The target is an MD-2-related lipid-recognition domain-containing protein from a viral metagenome.

Target sequence: MLPLLLAFLALSVKAQNTVRDCSSGKSLFTFVSGSLLPSPVVPGENATLSLSAEIPAGTTVADGTAKYSLSFNGIPFSPTTEDLCSQVACPLVAGPYTNSSVSVFPTGVSGKLVTKIQWFDDASTLLLCTEVTTKV

Starting binder sequence: QEEEEEEQEEFLEMFLENPEDRREIIRRIMEIARFIMNFFFGGGSSSSSSEEEKKEKMEKKAEKMMDDFMEYLEERMLELYEERYLRRRQ

In silico complex, binder last:
């Protein structure tokens, strides 16, 4: 009884946000790092999402799409797509790419939200796949 | 893997047993989804759009996502209910 309770408590304490590469090594850009801080987020307070990637030499991306795939507790939403350059500052050019943004994290629901963001160029080449997992 | 199935079943059961709360539950999930999307949506080169146009576009997108999600959940709930019914029929 008691050892099982300690195991559940330890698991809860270790529940953290993740920002990871979901490309399986198939993206043109190299995922370097990502974070959503604080981990875990504090509902109603600021959270900072950061992303760093490396764009290979000789690359210029002036057009493309961004695809968003969301799920909550394993239940998928219909994916949405946007014009890539309405989402990021284009052209995307060779060298380090970084983005960091801050916003107030919402309140009122608990569960596991997984958001996958995929960037494609105009030839449908996968540029980057970023998966953000948030537990609230 | 087993944790994910348990969490999914727990959410679906809560959703089925509380029909009066479904809209509010979805609205709160969409608030979290909108939070994540905000990090990406605001950084584009479309400076020709006014702030009001951008806000209106975002609101329409969130409403559409909510409507699609509600429709999807209703279909999934019916499928899950039928599966439980078949299991109980022996």

All structures and binding outcomes here are computed predictions, and none has been measured in an assay.

The first variant carries I32L, A33L and Y72R. In the binder's second helix, I32 rests against target F105, P106, V109, L113 and V136, and A33 against L70; in the third helix, Y72 lies on target P76. The predicted binding call is a gain, and the variant becomes the template. L32 keeps target V109 and L113 and reaches F72, L33 meets F77, and R72 hydrogen-bonds to the P76 backbone. The leucines may fit this aromatic patch better, though no single mutation can be credited.

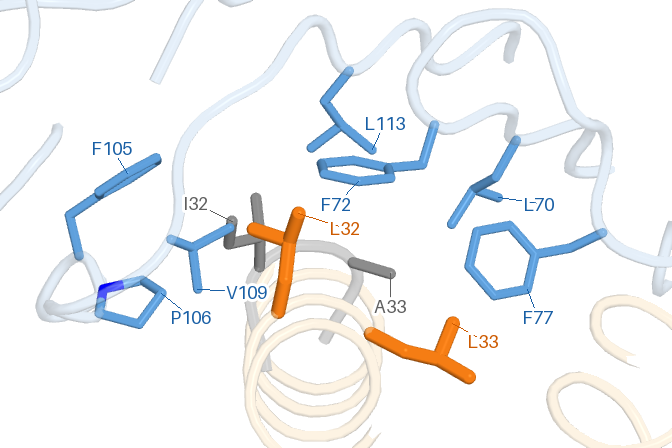
I32L and A33L near target F72, F77 and L113, with old side chains gray, new ones orange and target residues blue. Here and below, any dashes link polar atoms that lie close in one sampled model; the discussion ignores those that don't recur across predictions.

Next come L12W and F41Y. Binder L12, in the first helix, grazes target I75, while F41, in the second, sits on Y68 and T80. Set against the template, the variant's predicted binding is indistinguishable, and the template stays. Neither new residue holds a steady contact, suggesting that the original contacts add little.

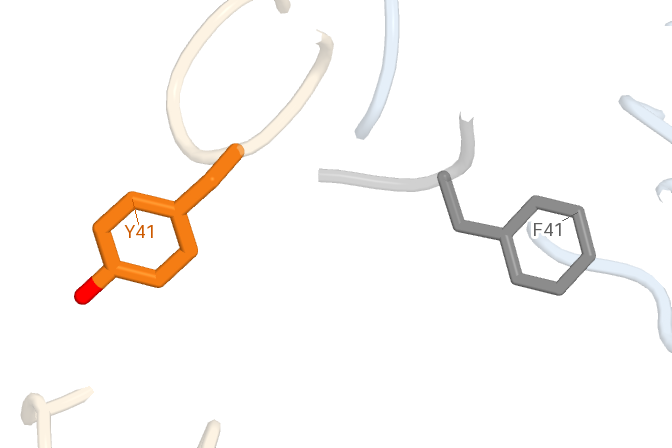
F41Y, with the old binder overlaid on the new pose and no target residue close enough to draw.

E7K, F39Y and M65F span all three binder helices. E7 brushes target K112; F39 contacts L36, L49 and S101 through S103; M65 covers L70, F77 and T80. This binder is predicted to underperform the template by a wide margin and is dropped. The model cannot place it with confidence, so contacts offer no explanation. Charge repulsion from target K112, or crowding at binder position 39 or 65, is possible.

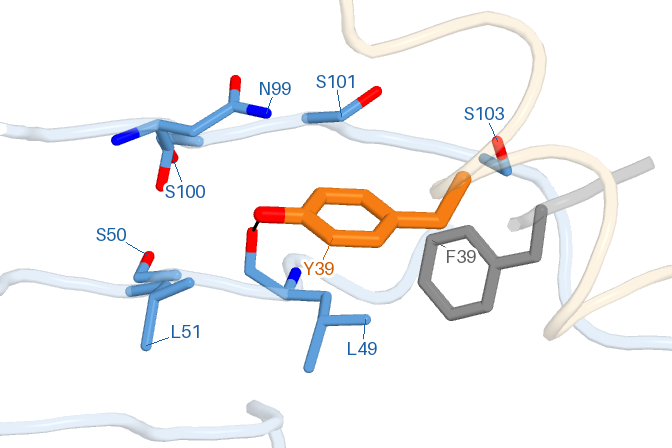
F39Y near target L49, S101 and S103.

F41L alone replaces the binder ring lying on target Y68 and T80. The modelled interaction is undisturbed, and the template is unchanged. Leucine keeps only the Y68 contact, so an aromatic ring appears unnecessary here.

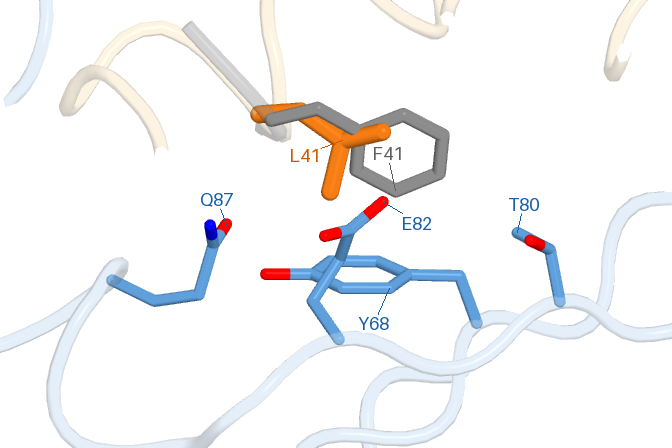
F41L beside target Y68, T80, E82 and Q87.

E31D and F39L both shorten side chains in the second helix. Binder E31 skims target T107, and F39 lies across strand residues L36, L49 and S101 through S103. The computed call is a gain, making this the new template. D31 settles against target P106, while L39 gives up L36 but keeps the rest, including a hydrogen bond from its backbone to S101. Smaller side chains may seat the helix better, but their separate effects are unknown.

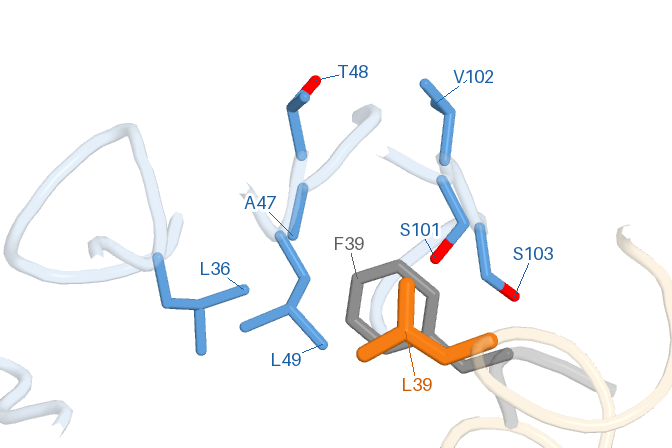
F39L against target L49 and S101 through S103.

F69I changes a third-helix residue nestled among target F72, I75 and F77. Compared with the template, its predicted binding is far inferior, and it is discarded. Isoleucine reaches only F77, and binder L33 and I36 also lose contacts. New hydrogen bonds elsewhere do not compensate. The broad ring of binder F69 probably ties this hydrophobic loop together in a way a short, branched side chain cannot.

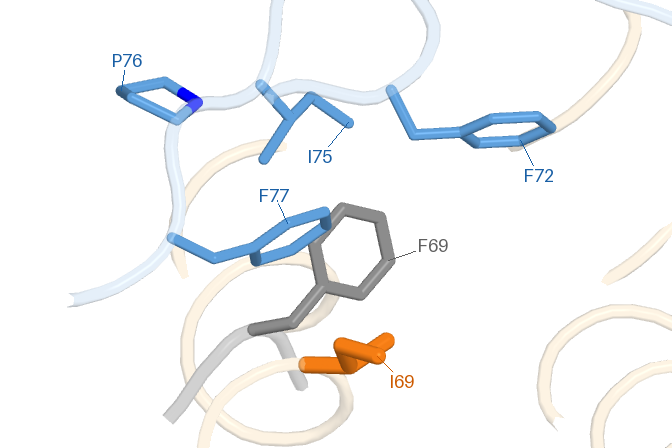
F69I among target F72, I75, P76 and F77.

F40P is paired with M65Q. Binder F40 contacts target L49, Y68, T115 and I117, and M65 contacts L70, F77 and T80. The variant is predicted to fall far below the template and is set aside. P40 retains Y68 and I117, and Q65 only T80. Proline may distort the end of the second helix, and glutamine puts a polar amide by a greasy surface; either could be responsible.

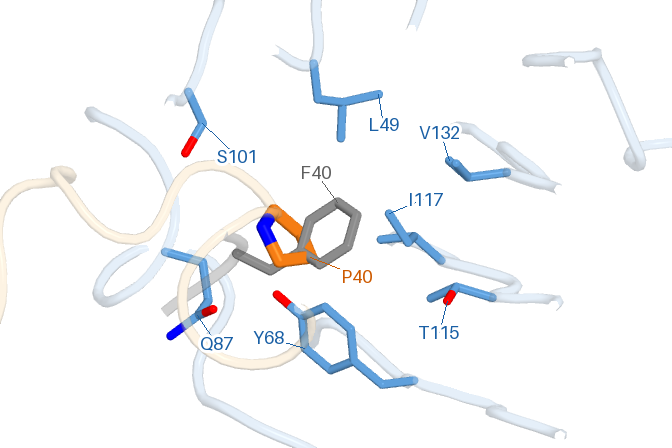
F40P near target L49, Y68, T115 and I117.

F40I and R72N alter the binder ring on target L49, Y68, T115 and I117 and the arginine on target P76. With these mutations the predicted interaction is reinforced, and both enter the template. N72 hydrogen-bonds to the P76 backbone, and binder L73 reaches target I75. I40 touches only Y68 in this model, although later models restore T115 and I117. The contacts do not clearly explain the improvement.

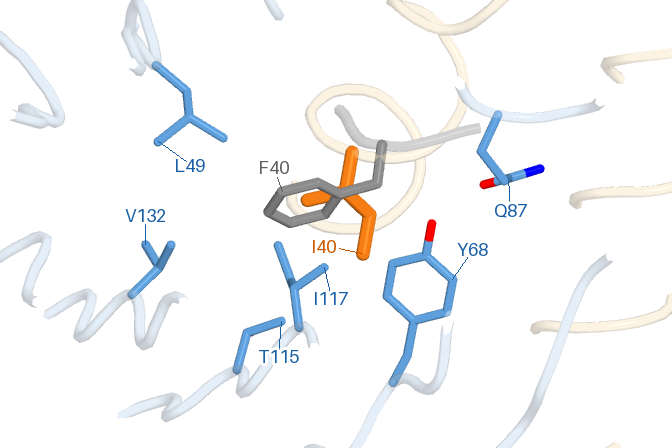
F40I near target Y68, T115 and I117.

F41M replaces a ring that now touches target Y68, E82 and Q87. The predicted call is a gain, and M41 is carried forward. Methionine lies along target Y68, T80 and E82, and binder K61 regains a hydrogen bond to the T81 backbone. Since tyrosine and leucine brought no advantage on an earlier template, a long, flexible side chain may best follow this partly polar surface.

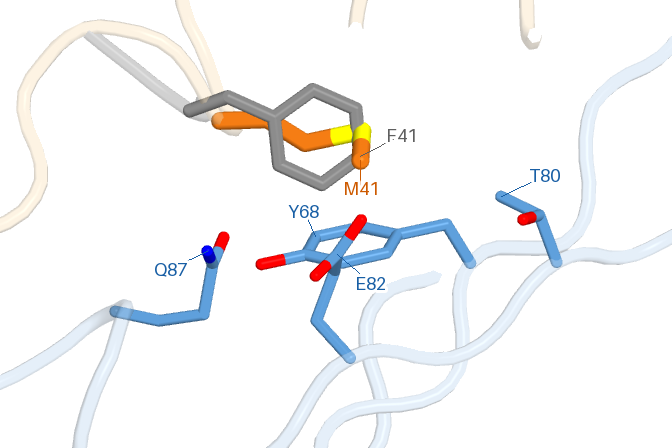
F41M beside target Y68, T80, E82 and Q87.

F11Y, L33I and S46Q come together. Binder F11 contacts target F72, N73 and I75, L33 contacts F77, and loop residue S46 grazes C85 and S86. Against the template, modelled binding is inferior, so none is kept. Y11 loses target F72, I33 still meets F77, and Q46 finds no stable partner. A hydroxyl may be unwelcome beside target F72, or the branched isoleucine may suit the helix less well.

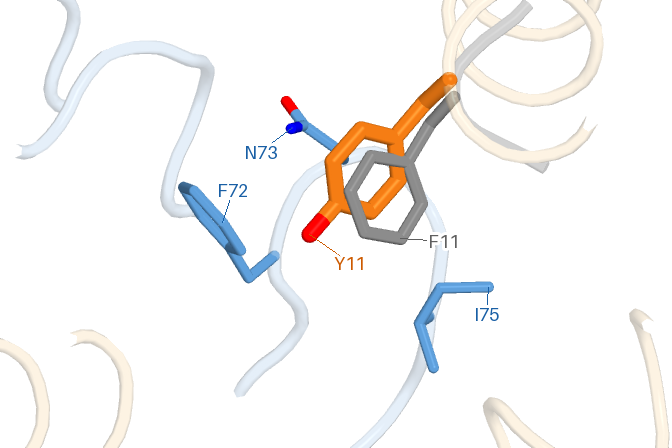
F11Y near target F72, N73 and I75.

N38V, L39R and I40V change consecutive second-helix residues. Binder N38 brushes target S103, L39 lies on L49 and S101 through S103, and I40 on Y68, T115 and I117. This binder is predicted to underperform the template badly and is dropped. V38 makes no steady contact, R39 merely grazes target V104, and V40 shifts to S103. Binder F35 and I36 also lose contacts. A long, charged side chain at a hydrophobic position plausibly displaces the helix, though the valines may contribute.

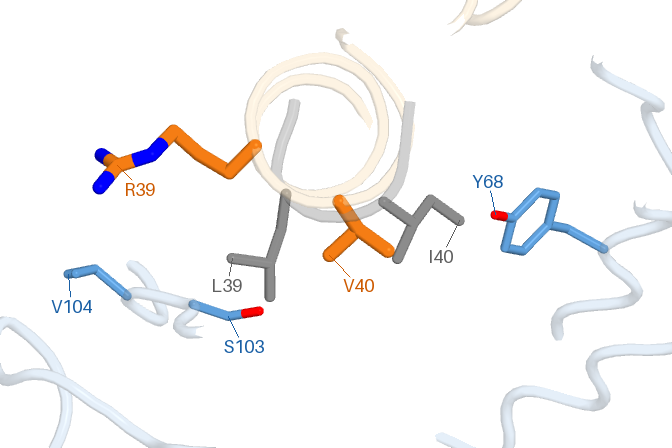
L39R and I40V near target Y68, S103 and V104, with the old binder overlaid on the new pose.

F11W enlarges the first-helix ring that sits on target F72, N73 and I75. The computed interaction is essentially undisturbed, and the template keeps F11. Tryptophan holds F72 and N73 but loses I75, while binder E4 forms a salt bridge with target K112. The site seems to tolerate extra bulk without rewarding it.

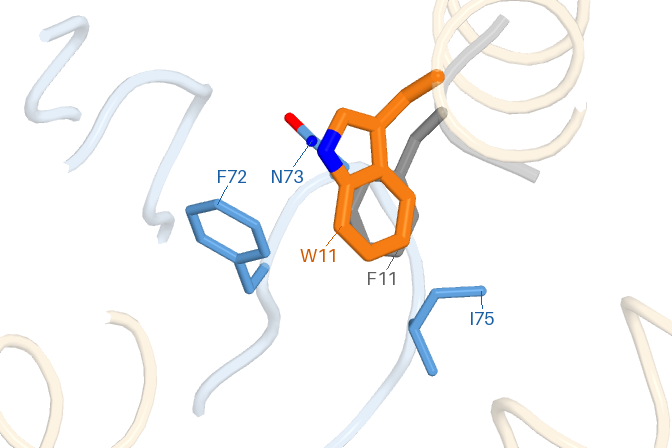
F11W near target F72, N73 and I75.

Q8M accompanies F35W. Binder Q8 touches target I75 and hydrogen-bonds to the G74 backbone, while F35 lies on A47 and S103 through P106. The predicted call is a gain, and the pair joins the template. M8 trades its hydrogen bond for packing against G74 and I75. W35 loses target V104 but reaches T134 and hydrogen-bonds to the S103 backbone. Tryptophan probably suits this site by combining a wide ring with an NH donor, although M8 may share the credit.

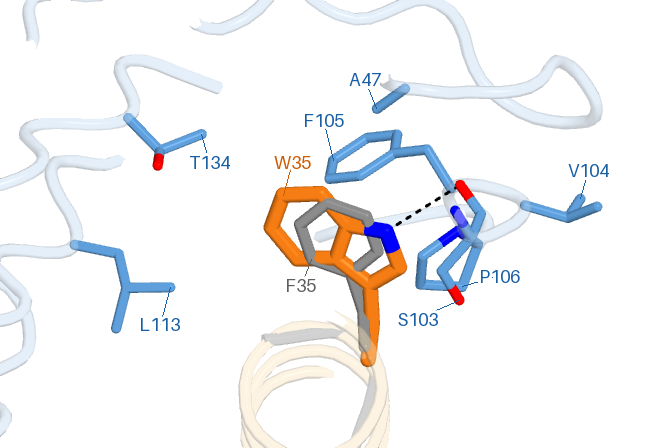
F35W among target A47, S103, F105, P106 and T134.

S45G and K57H follow. Binder S45, in the loop, makes a backbone hydrogen bond with the target S86 backbone, and K57, in the third helix, has no lasting contact. Predicted binding is indistinguishable from that of the template, which stays. G45 only skims target C85 through A89, while H57 hydrogen-bonds to E82 and binder S46 to the C85 backbone. These peripheral bonds may simply substitute for one another.

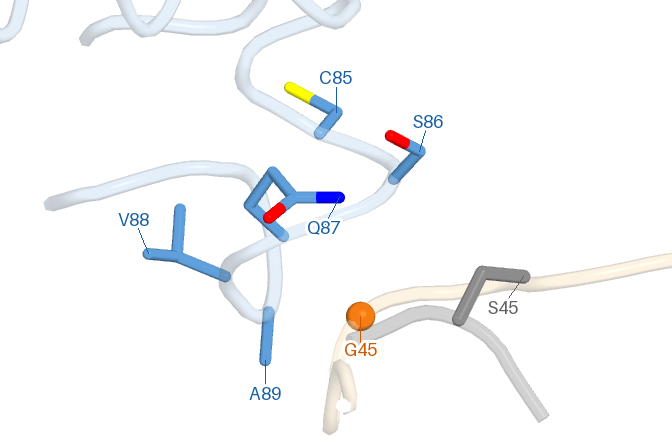
S45G near target C85 through A89, with the old binder overlaid on the new pose.

S46G is combined with N72R. Binder S46 has no steady partner, and N72 touches target P76 and hydrogen-bonds to its backbone. The variant is predicted to perform like the template and is not adopted. G46 stays free, and R72 adds a bond to the target F77 backbone, but binder L73 loses I75. Either donor appears adequate at position 72, hinting that the earlier gain with R72N owed more to F40I.

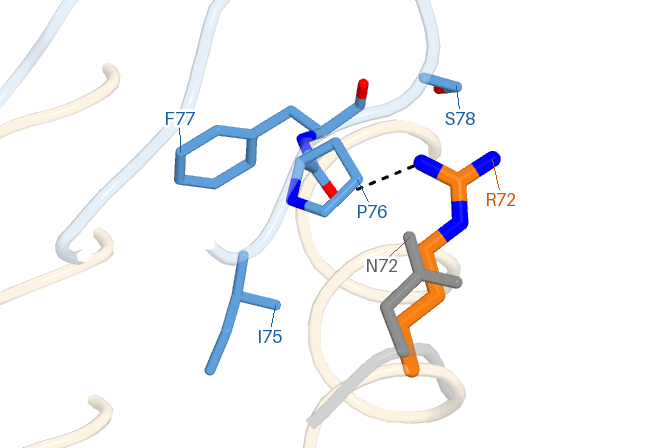
N72R beside target I75, P76, F77 and S78.

L32A and L39I alter the binder leucines resting, respectively, on target F72, F105, L113 and V136 and on L49 and S101 through S103. The modelled interaction is undisturbed overall, and the template stands. A32 makes only glancing contacts, while I39 keeps the leucine's partners and adds target A47 and T48. A loss at position 32 may be offset at 39, or both may be tolerant.

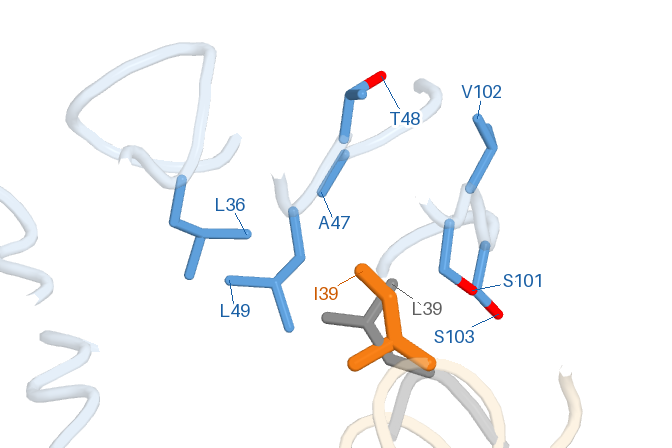
L39I against target A47, T48, L49 and S101 through S103.

The best design carries Q8M, E31D, I32L, A33L, F35W, F39L, F40I, F41M and Y72N. Its modelled interface is confident, and it is predicted to bind far better than the starting binder.

Final binder sequence: QEEEEEEMEEFLEMFLENPEDRREIIRRIMDLLRWIMNLIMGGGSSSSSSEEEKKEKMEKKAEKMMDDFMENLEERMLELYEERYLRRRQ

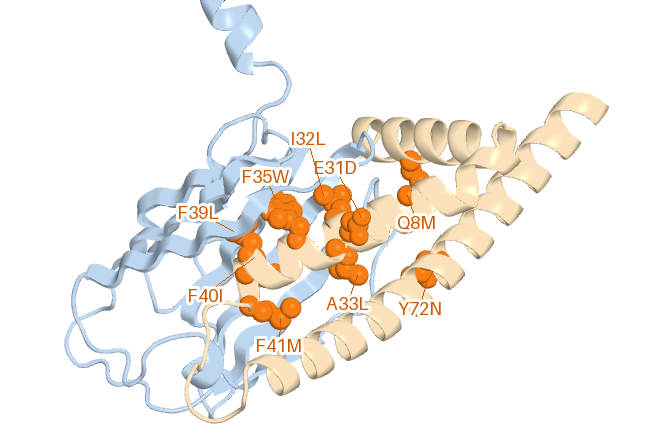
The final complex, with the target pale blue, the binder pale orange and side chains that differ from the start as orange spheres.

The predictions favor a hydrophobic face covering both the target's strands and its F72 to F77 region. The clearest requirement is phenylalanine at binder position 69, supported by M65, L33 and an aromatic residue at 11. Along the second helix, they favor tryptophan at 35 by the target S103 backbone, leucine or isoleucine at 39 against target L49, isoleucine at 40 and methionine at 41 by target Y68. Binder L32 and I36 cover target L113, though alanine at 32 is tolerated alongside I39. At the rim, asparagine or arginine at 72 can bond to the target P76 backbone, and binder E7 and K61 pair with target K112 and E82.

The main thing to avoid is shrinking binder F69. Tyrosine or arginine at 39, proline at 40, and phenylalanine or glutamine at 65 are also suspect, although each comes with other mutations in the variants predicted to bind far worse. Changes to binder loop positions 45 and 46 show no predicted benefit.